Shaping a minibinder interface on an ester cyclase

A leucine on a target loop offered the binder a nonpolar surface, within a site that also included a proline-bearing loop and helical segments. The target was an ester cyclase from Pseudomonadota, and the binder was an 80-residue helical minibinder.

Target sequence: MNSNDPKAVVERFNYEVIRDGNRACFEALMAPDFVNWSAPNEASRGAEAMWATFASVLRPAIADMEIHIHEQLCDGDKVTTRKSITGKHVGPLLGVDATGDDISIDVIDIVRIRDGQYVEHWGVNTLAAVVARLRERAVQPK

Starting binder sequence: MNPSDIKDPEERKERIVELAEEFIEEIMEEAAKVLSEDQQKELKQNLYAMFNLFSQAPDVTKDELRRSLRKTFRKFLREQ

All structures and effects on binding were computed rather than measured, each outcome reflecting how a predicted interface was judged.

The starting binder engaged the target mainly through helix 2. Binder L53 and F54 met the loop leucine, target L94, while binder Y48, F51, N52 and S55 lay along the target loop from A39 to S44. This design was the first reference, and a variant replaced the reference only by improving on it.

The first variant carried F54Y in helix 2 and was predicted to bind the target far better. Phenylalanine had simply rested against target L94. Tyrosine kept that contact and added hydrogen bonds to the backbone of target L94 and G95, suggesting that its hydroxyl reached polar groups that a bare ring could not use. F54Y was carried forward as the reference.

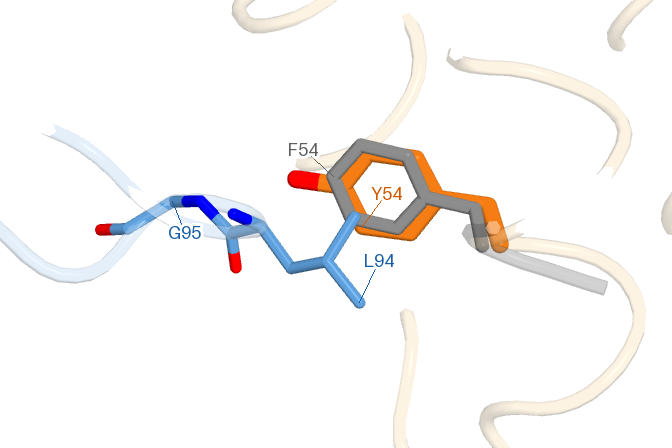
F54Y is shown with the old side chain in gray, the new one in orange, and target L94 and G95 in blue. Only one of the repeated predictions is pictured each time, with dashes for its possible hydrogen bonds; a bond that most other predictions lack is treated as absent in the text.

Following Q56H, at the end of helix 2, predicted affinity decreased sharply. Glutamine had hydrogen-bonded to target N125, whereas histidine bonded to the backbone of target S38. Binder F51 and N52 also lost their contacts with target S44, so the switch of partners may have unsettled the hold on that loop.

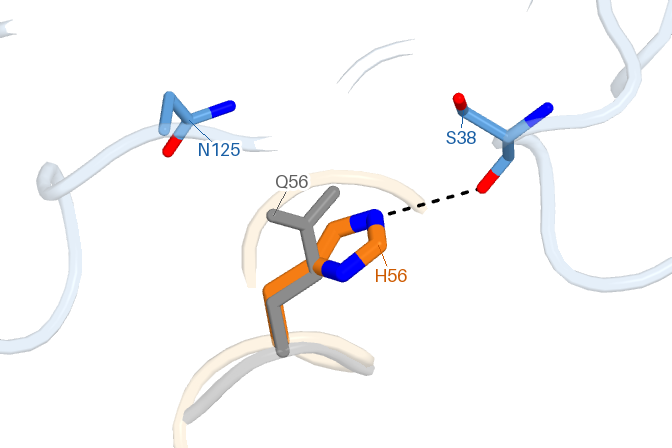
Q56H is shown with target S38 and N125.

The sequence containing Y54H was modelled as binding much more loosely. Histidine still lay against target L94 but lacked tyrosine's hydrogen bonds to the loop backbone, which probably mattered in this reference. Elsewhere, binder A57 gained contact with target V131, and binder K13 left target P40.

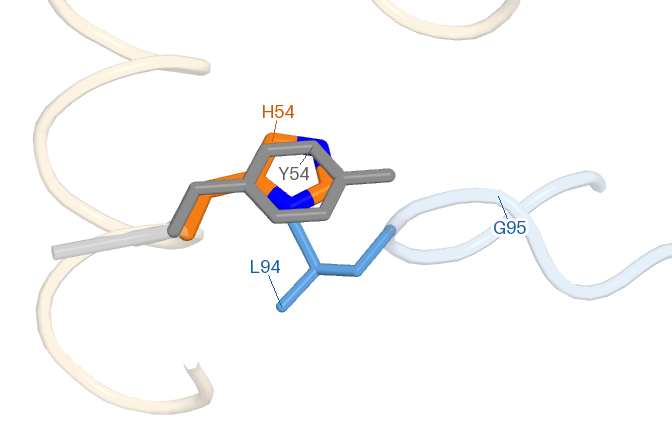
Y54H is shown beside target L94 and G95.

Introducing E21D into helix 1 greatly lowered the computed affinity. Glutamate had formed a hydrogen bond with target N41, which aspartate only grazed. Binder Q45 also lost its bond to the backbone of target A49, and binder F51 parted from target N41 and S44. Because the mutation preserved charge while removing one methylene, insufficient reach was the likely cause.

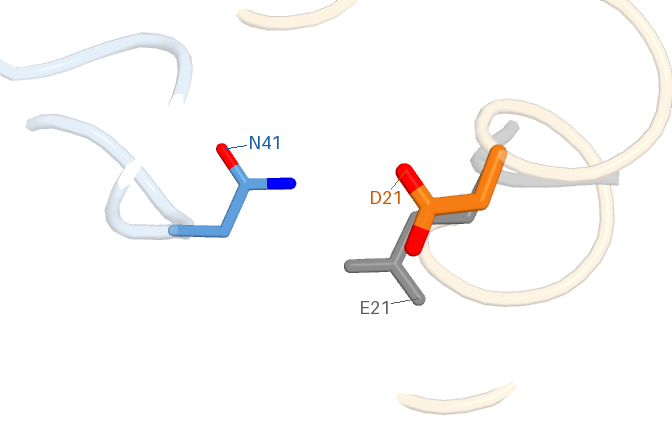
E21D is shown with target N41.

With N52D in helix 2 and Q80R at the C terminus, the predicted association deteriorated severely. Binder N52 had rested on target A39 and P40 and hydrogen-bonded to target S44, while binder Q80 had no consistent partner. The variant could not be placed reliably on the target. A new charge within the interface was a plausible liability, but neither mutation was tested alone.

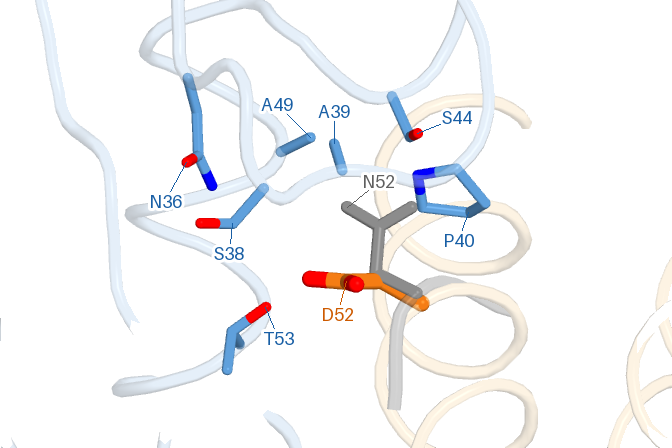
N52D is shown among target residues including A39, P40 and S44.

The Y54N variant was predicted to bind far worse. Its position on the target was too uncertain for new contacts to be read. Asparagine can form hydrogen bonds, but it presumably lacked both the reach and the broad ring with which tyrosine had engaged the target's L94 loop. The F54Y design remained the reference.

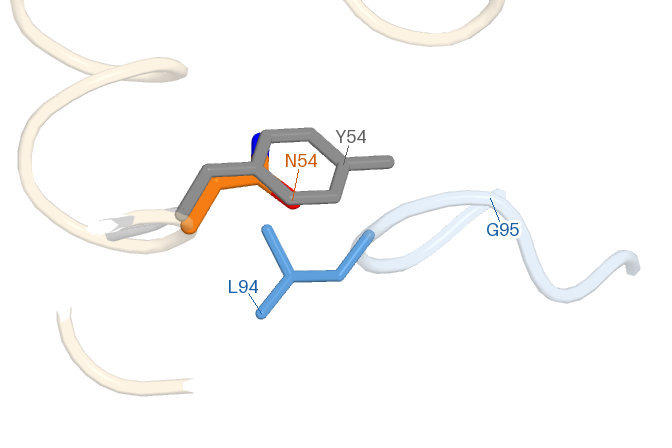
Y54N is shown beside target L94 and G95.

Following A57L, in the loop after helix 2, predicted affinity increased. Alanine had scarcely reached target A128, whereas leucine nestled against target L94, A128 and V131. The larger side chain appeared to fill a nonpolar space between the target's loop and helix. Binder V17 also gained contact with target N41. The design with F54Y and A57L became the reference.

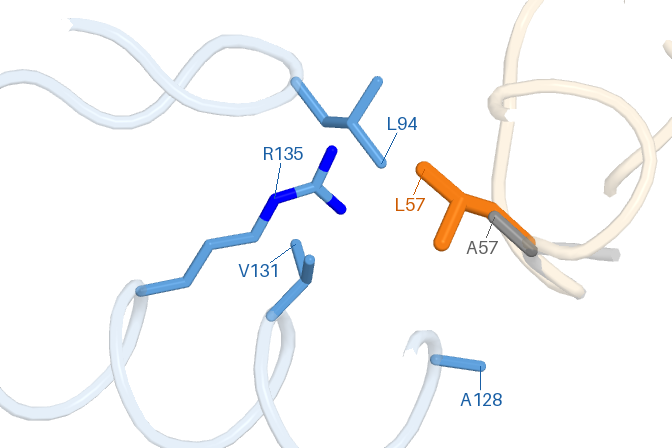
A57L is shown with target L94, A128, V131 and R135.

The sequence containing Q45A, in helix 2, was expected to bind about as tightly as the reference. Alanine kept the contact with target E48 but gave up glutamine's hydrogen bond to the backbone of target A49. That bond apparently contributed little on balance. The variant was not adopted.

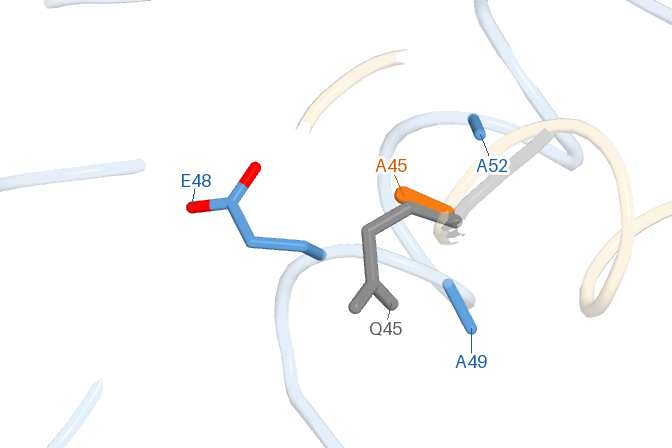
Q45A is shown with target E48, A49 and A52.

Introducing N52H left the computed affinity about the same. Histidine stayed against target A39 and P40, and bonded to the backbone of target S38 in place of S44. Binder F51 lost contact with target N41, and binder L53 with target L127. The position seemed to accept another largely neutral polar side chain, but the reference kept asparagine.

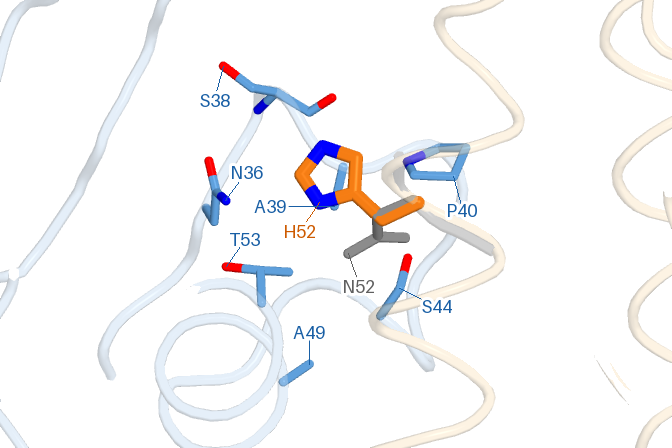
N52H is shown among target residues including S38, A39, P40 and S44.

With Y48S in helix 2, the modelled association weakened greatly. Tyrosine had covered target A43 and S44, but serine reached only S44, and binder V17 lost contact with target N41. Both side chains carry a hydroxyl, so the comparison pointed to the length and surface of the ring as the useful features.

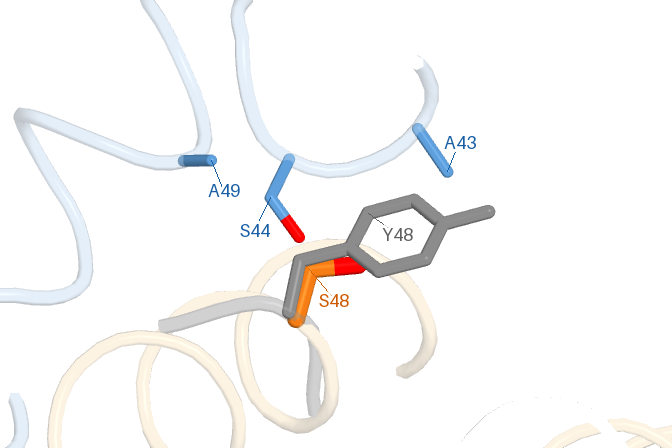
Y48S is shown with target A43, S44 and A49.

The variant with A49Y in binder helix 2 was predicted to bind far worse. The alanine methyl had fitted against A52 and T53 on a target helix, and with tyrosine no dependable arrangement of the complex emerged. The two helices probably approached too closely here to admit a ring.

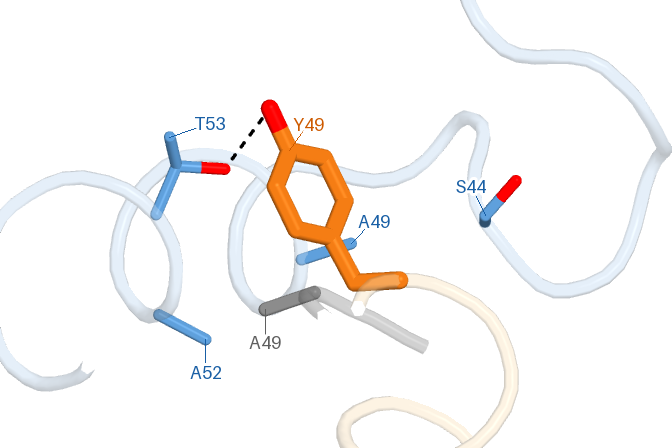
Binder A49Y is shown with target S44, A49, A52 and T53.

Following Q45A and F51M together, both in helix 2, predicted affinity rose. Binder A45 again kept contact with target E48 without the backbone hydrogen bond. Methionine only brushed target P40, N41 and S44, where phenylalanine had packed. Elsewhere, binder M50 gained contact with target L94, and E64 in binder helix 3 formed a salt bridge with target R135. Binder S55 left target P40, and binder Q56 lost its bond to target N125.

The local contacts did not explain the gain, which may have come from a small shift in how the binder sat. Q45A alone had been neutral, but F51M was never tested alone, so its effect could not be separated from that of the pair. Both mutations joined F54Y and A57L in the reference.

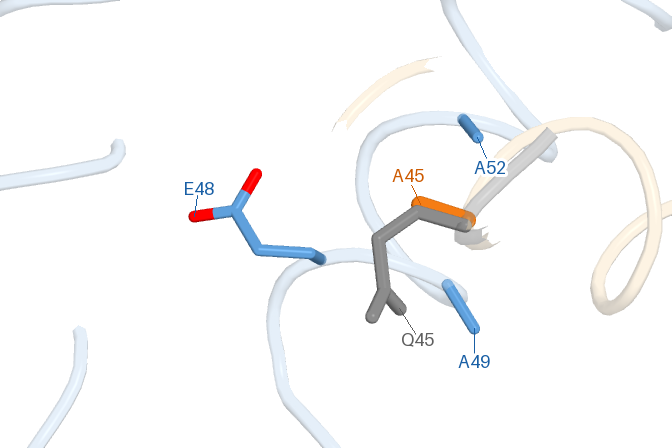
Q45A, one mutation of the pair, is shown with target E48, A49 and A52.

The sequence containing Y54W was modelled as binding with essentially unchanged tightness. Tryptophan lay across target L94 and G95 without tyrosine's hydrogen bonds. The backbone of binder D59 gained a bond to target R135, while binder M50 left target L94. The wider ring may have compensated for the missing hydroxyl, but tyrosine was retained.

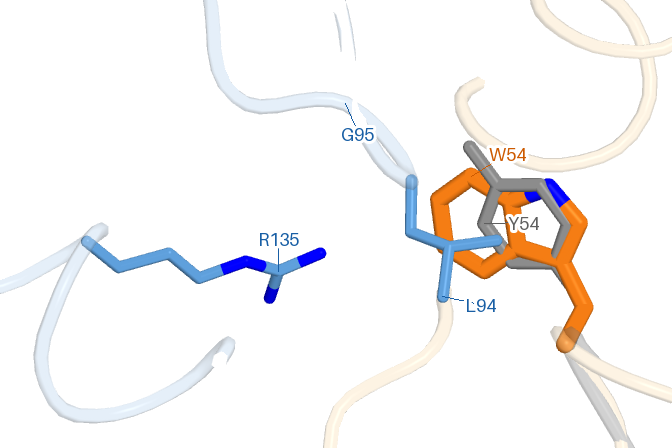
Y54W is shown with target L94, G95 and R135.

Introducing Y54H into this reference roughly preserved the predicted affinity. As before, histidine touched target L94 and lost the backbone hydrogen bonds, yet the earlier heavy penalty did not recur. With binder L57 and M50 now also against target L94, the interface may have depended less on those bonds. The cost of a mutation thus varied with the sequence around it. The reference again kept tyrosine.

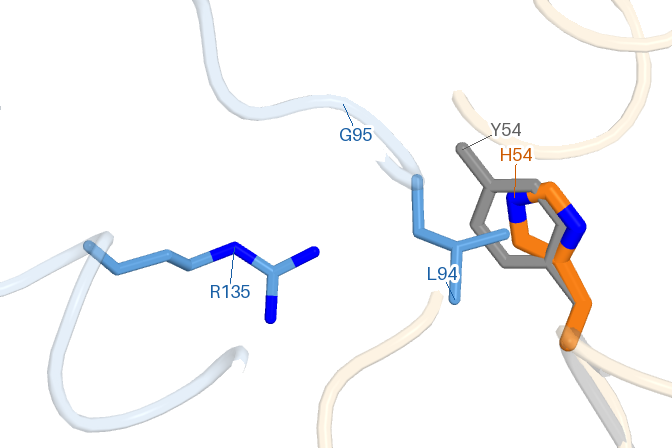
Y54H is shown with target L94, G95 and R135.

With A49N in the binder, the computed association deteriorated sharply. Alanine's snug contact with target A52 and T53 gave way to contact with target A49 and a hydrogen bond to target T53. Binder K13 and V17 came away from target P40, and binder M50 from target V57. As with tyrosine at this position, added bulk probably disturbed the fit, and a new hydrogen bond did not repay the loss.

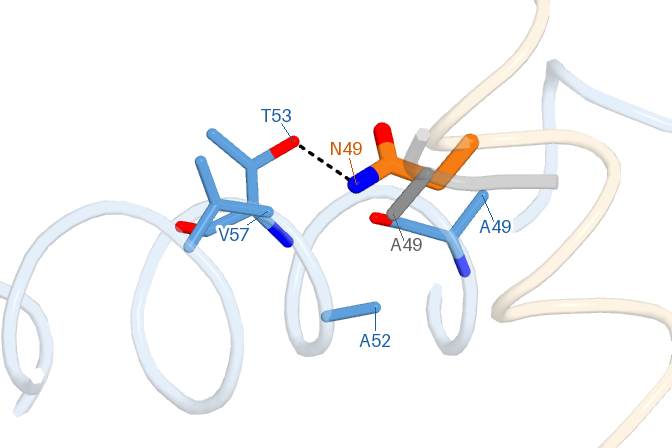
Binder A49N is shown with target A49, A52, T53 and V57.

The variant with N46K in helix 2 was predicted to bind about as well as the reference. Asparagine had bonded to target S56 in the starting design, but by now made only glancing contact with target A52 and S56. Lysine lay against target S56 without forming a salt bridge, which suggested a tolerant position. The mutation was not kept.

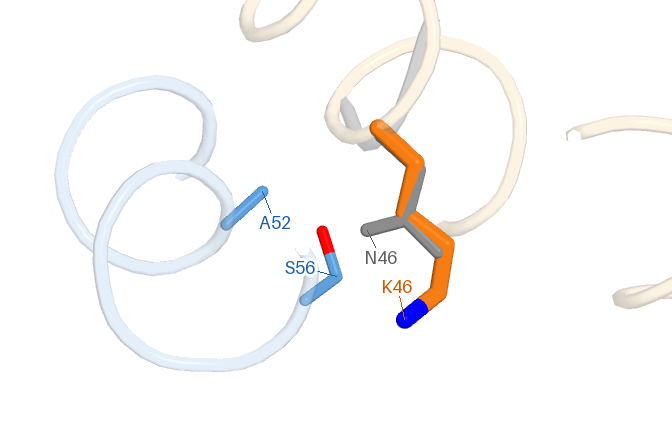
N46K is shown with target A52 and S56.

Following Q56K, predicted affinity was maintained. Glutamine now only skimmed target N125 and A128, and lysine bonded instead to the backbone of target S38. Binder M51 gained contact with target P40, while binder N52 lost its bonds to target S44 and binder L53 left target L127. Histidine had made a similar switch at great cost, perhaps because that earlier reference relied on the bond to target N125, although the side chains also differed. Glutamine stayed.

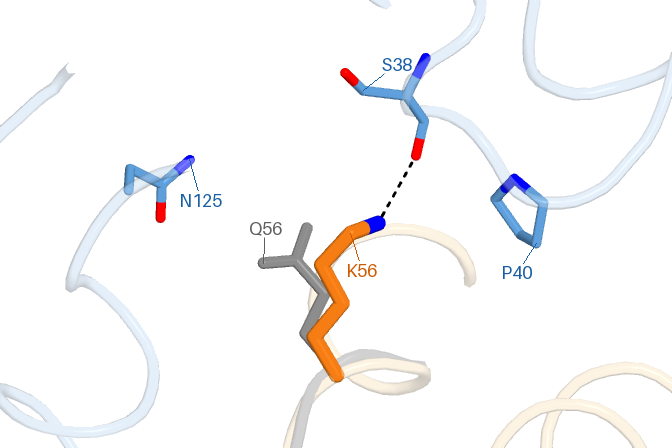
Q56K is shown with target S38, P40 and N125.

The sequence containing M51L was expected to bind with much the same tightness. Leucine settled against target P40, which methionine had touched only lightly, but binder N52 lost its hydrogen bonds to target S44. The gain and loss may have offset each other, and the reference was unchanged.

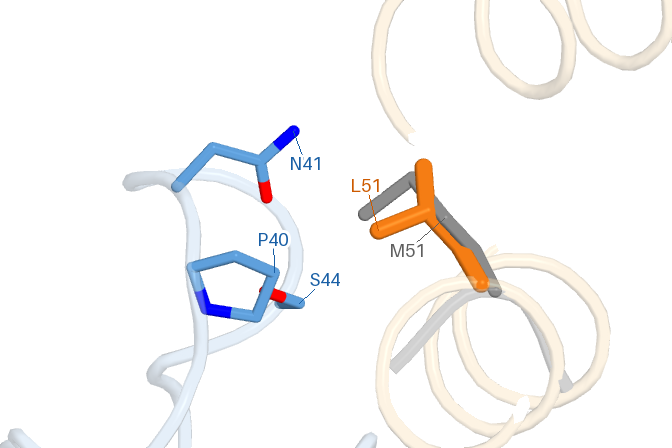
M51L is shown with target P40, N41 and S44.

The best design overall carried Q45A, F51M, F54Y and A57L. It was predicted to bind far better than the start, and its interface was modelled with confidence.

Final binder sequence: MNPSDIKDPEERKERIVELAEEFIEEIMEEAAKVLSEDQQKELKANLYAMMNLYSQLPDVTKDELRRSLRKTFRKFLREQ

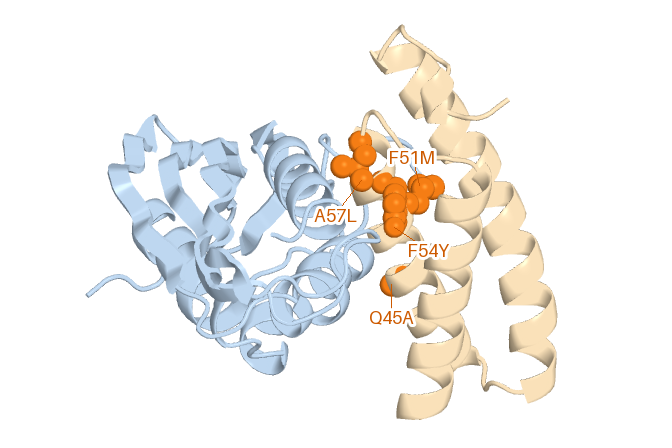
The final complex is shown with the target in pale blue, the binder in pale orange, and the side chains that differ from the start as orange spheres.

Taken together, the predictions favored a nonpolar cluster around target L94, formed by binder M50, L53, Y54 and L57, with L57 extending to target A128 and V131. Binder position 54 called for a ring. Tyrosine, which also bonded to the loop backbone, far outperformed phenylalanine and asparagine, while tryptophan and histidine matched it in the later reference.

Along the target loop from A39 to S44, the predictions favored a large ring at binder position 48, a neutral hydrogen-bonding side chain at 52, and a glutamate at 21 long enough to reach target N41. Binder D59 and E64 paired with target R135 in the final model, although neither was varied. Binder positions 45, 46 and 51 tolerated the mutations tried, and position 56 gave mixed results. The changes to avoid were enlarging binder A49, shortening E21, stripping the ring from 48 or 54 and, less certainly, placing histidine at 56 or a negative charge at 52.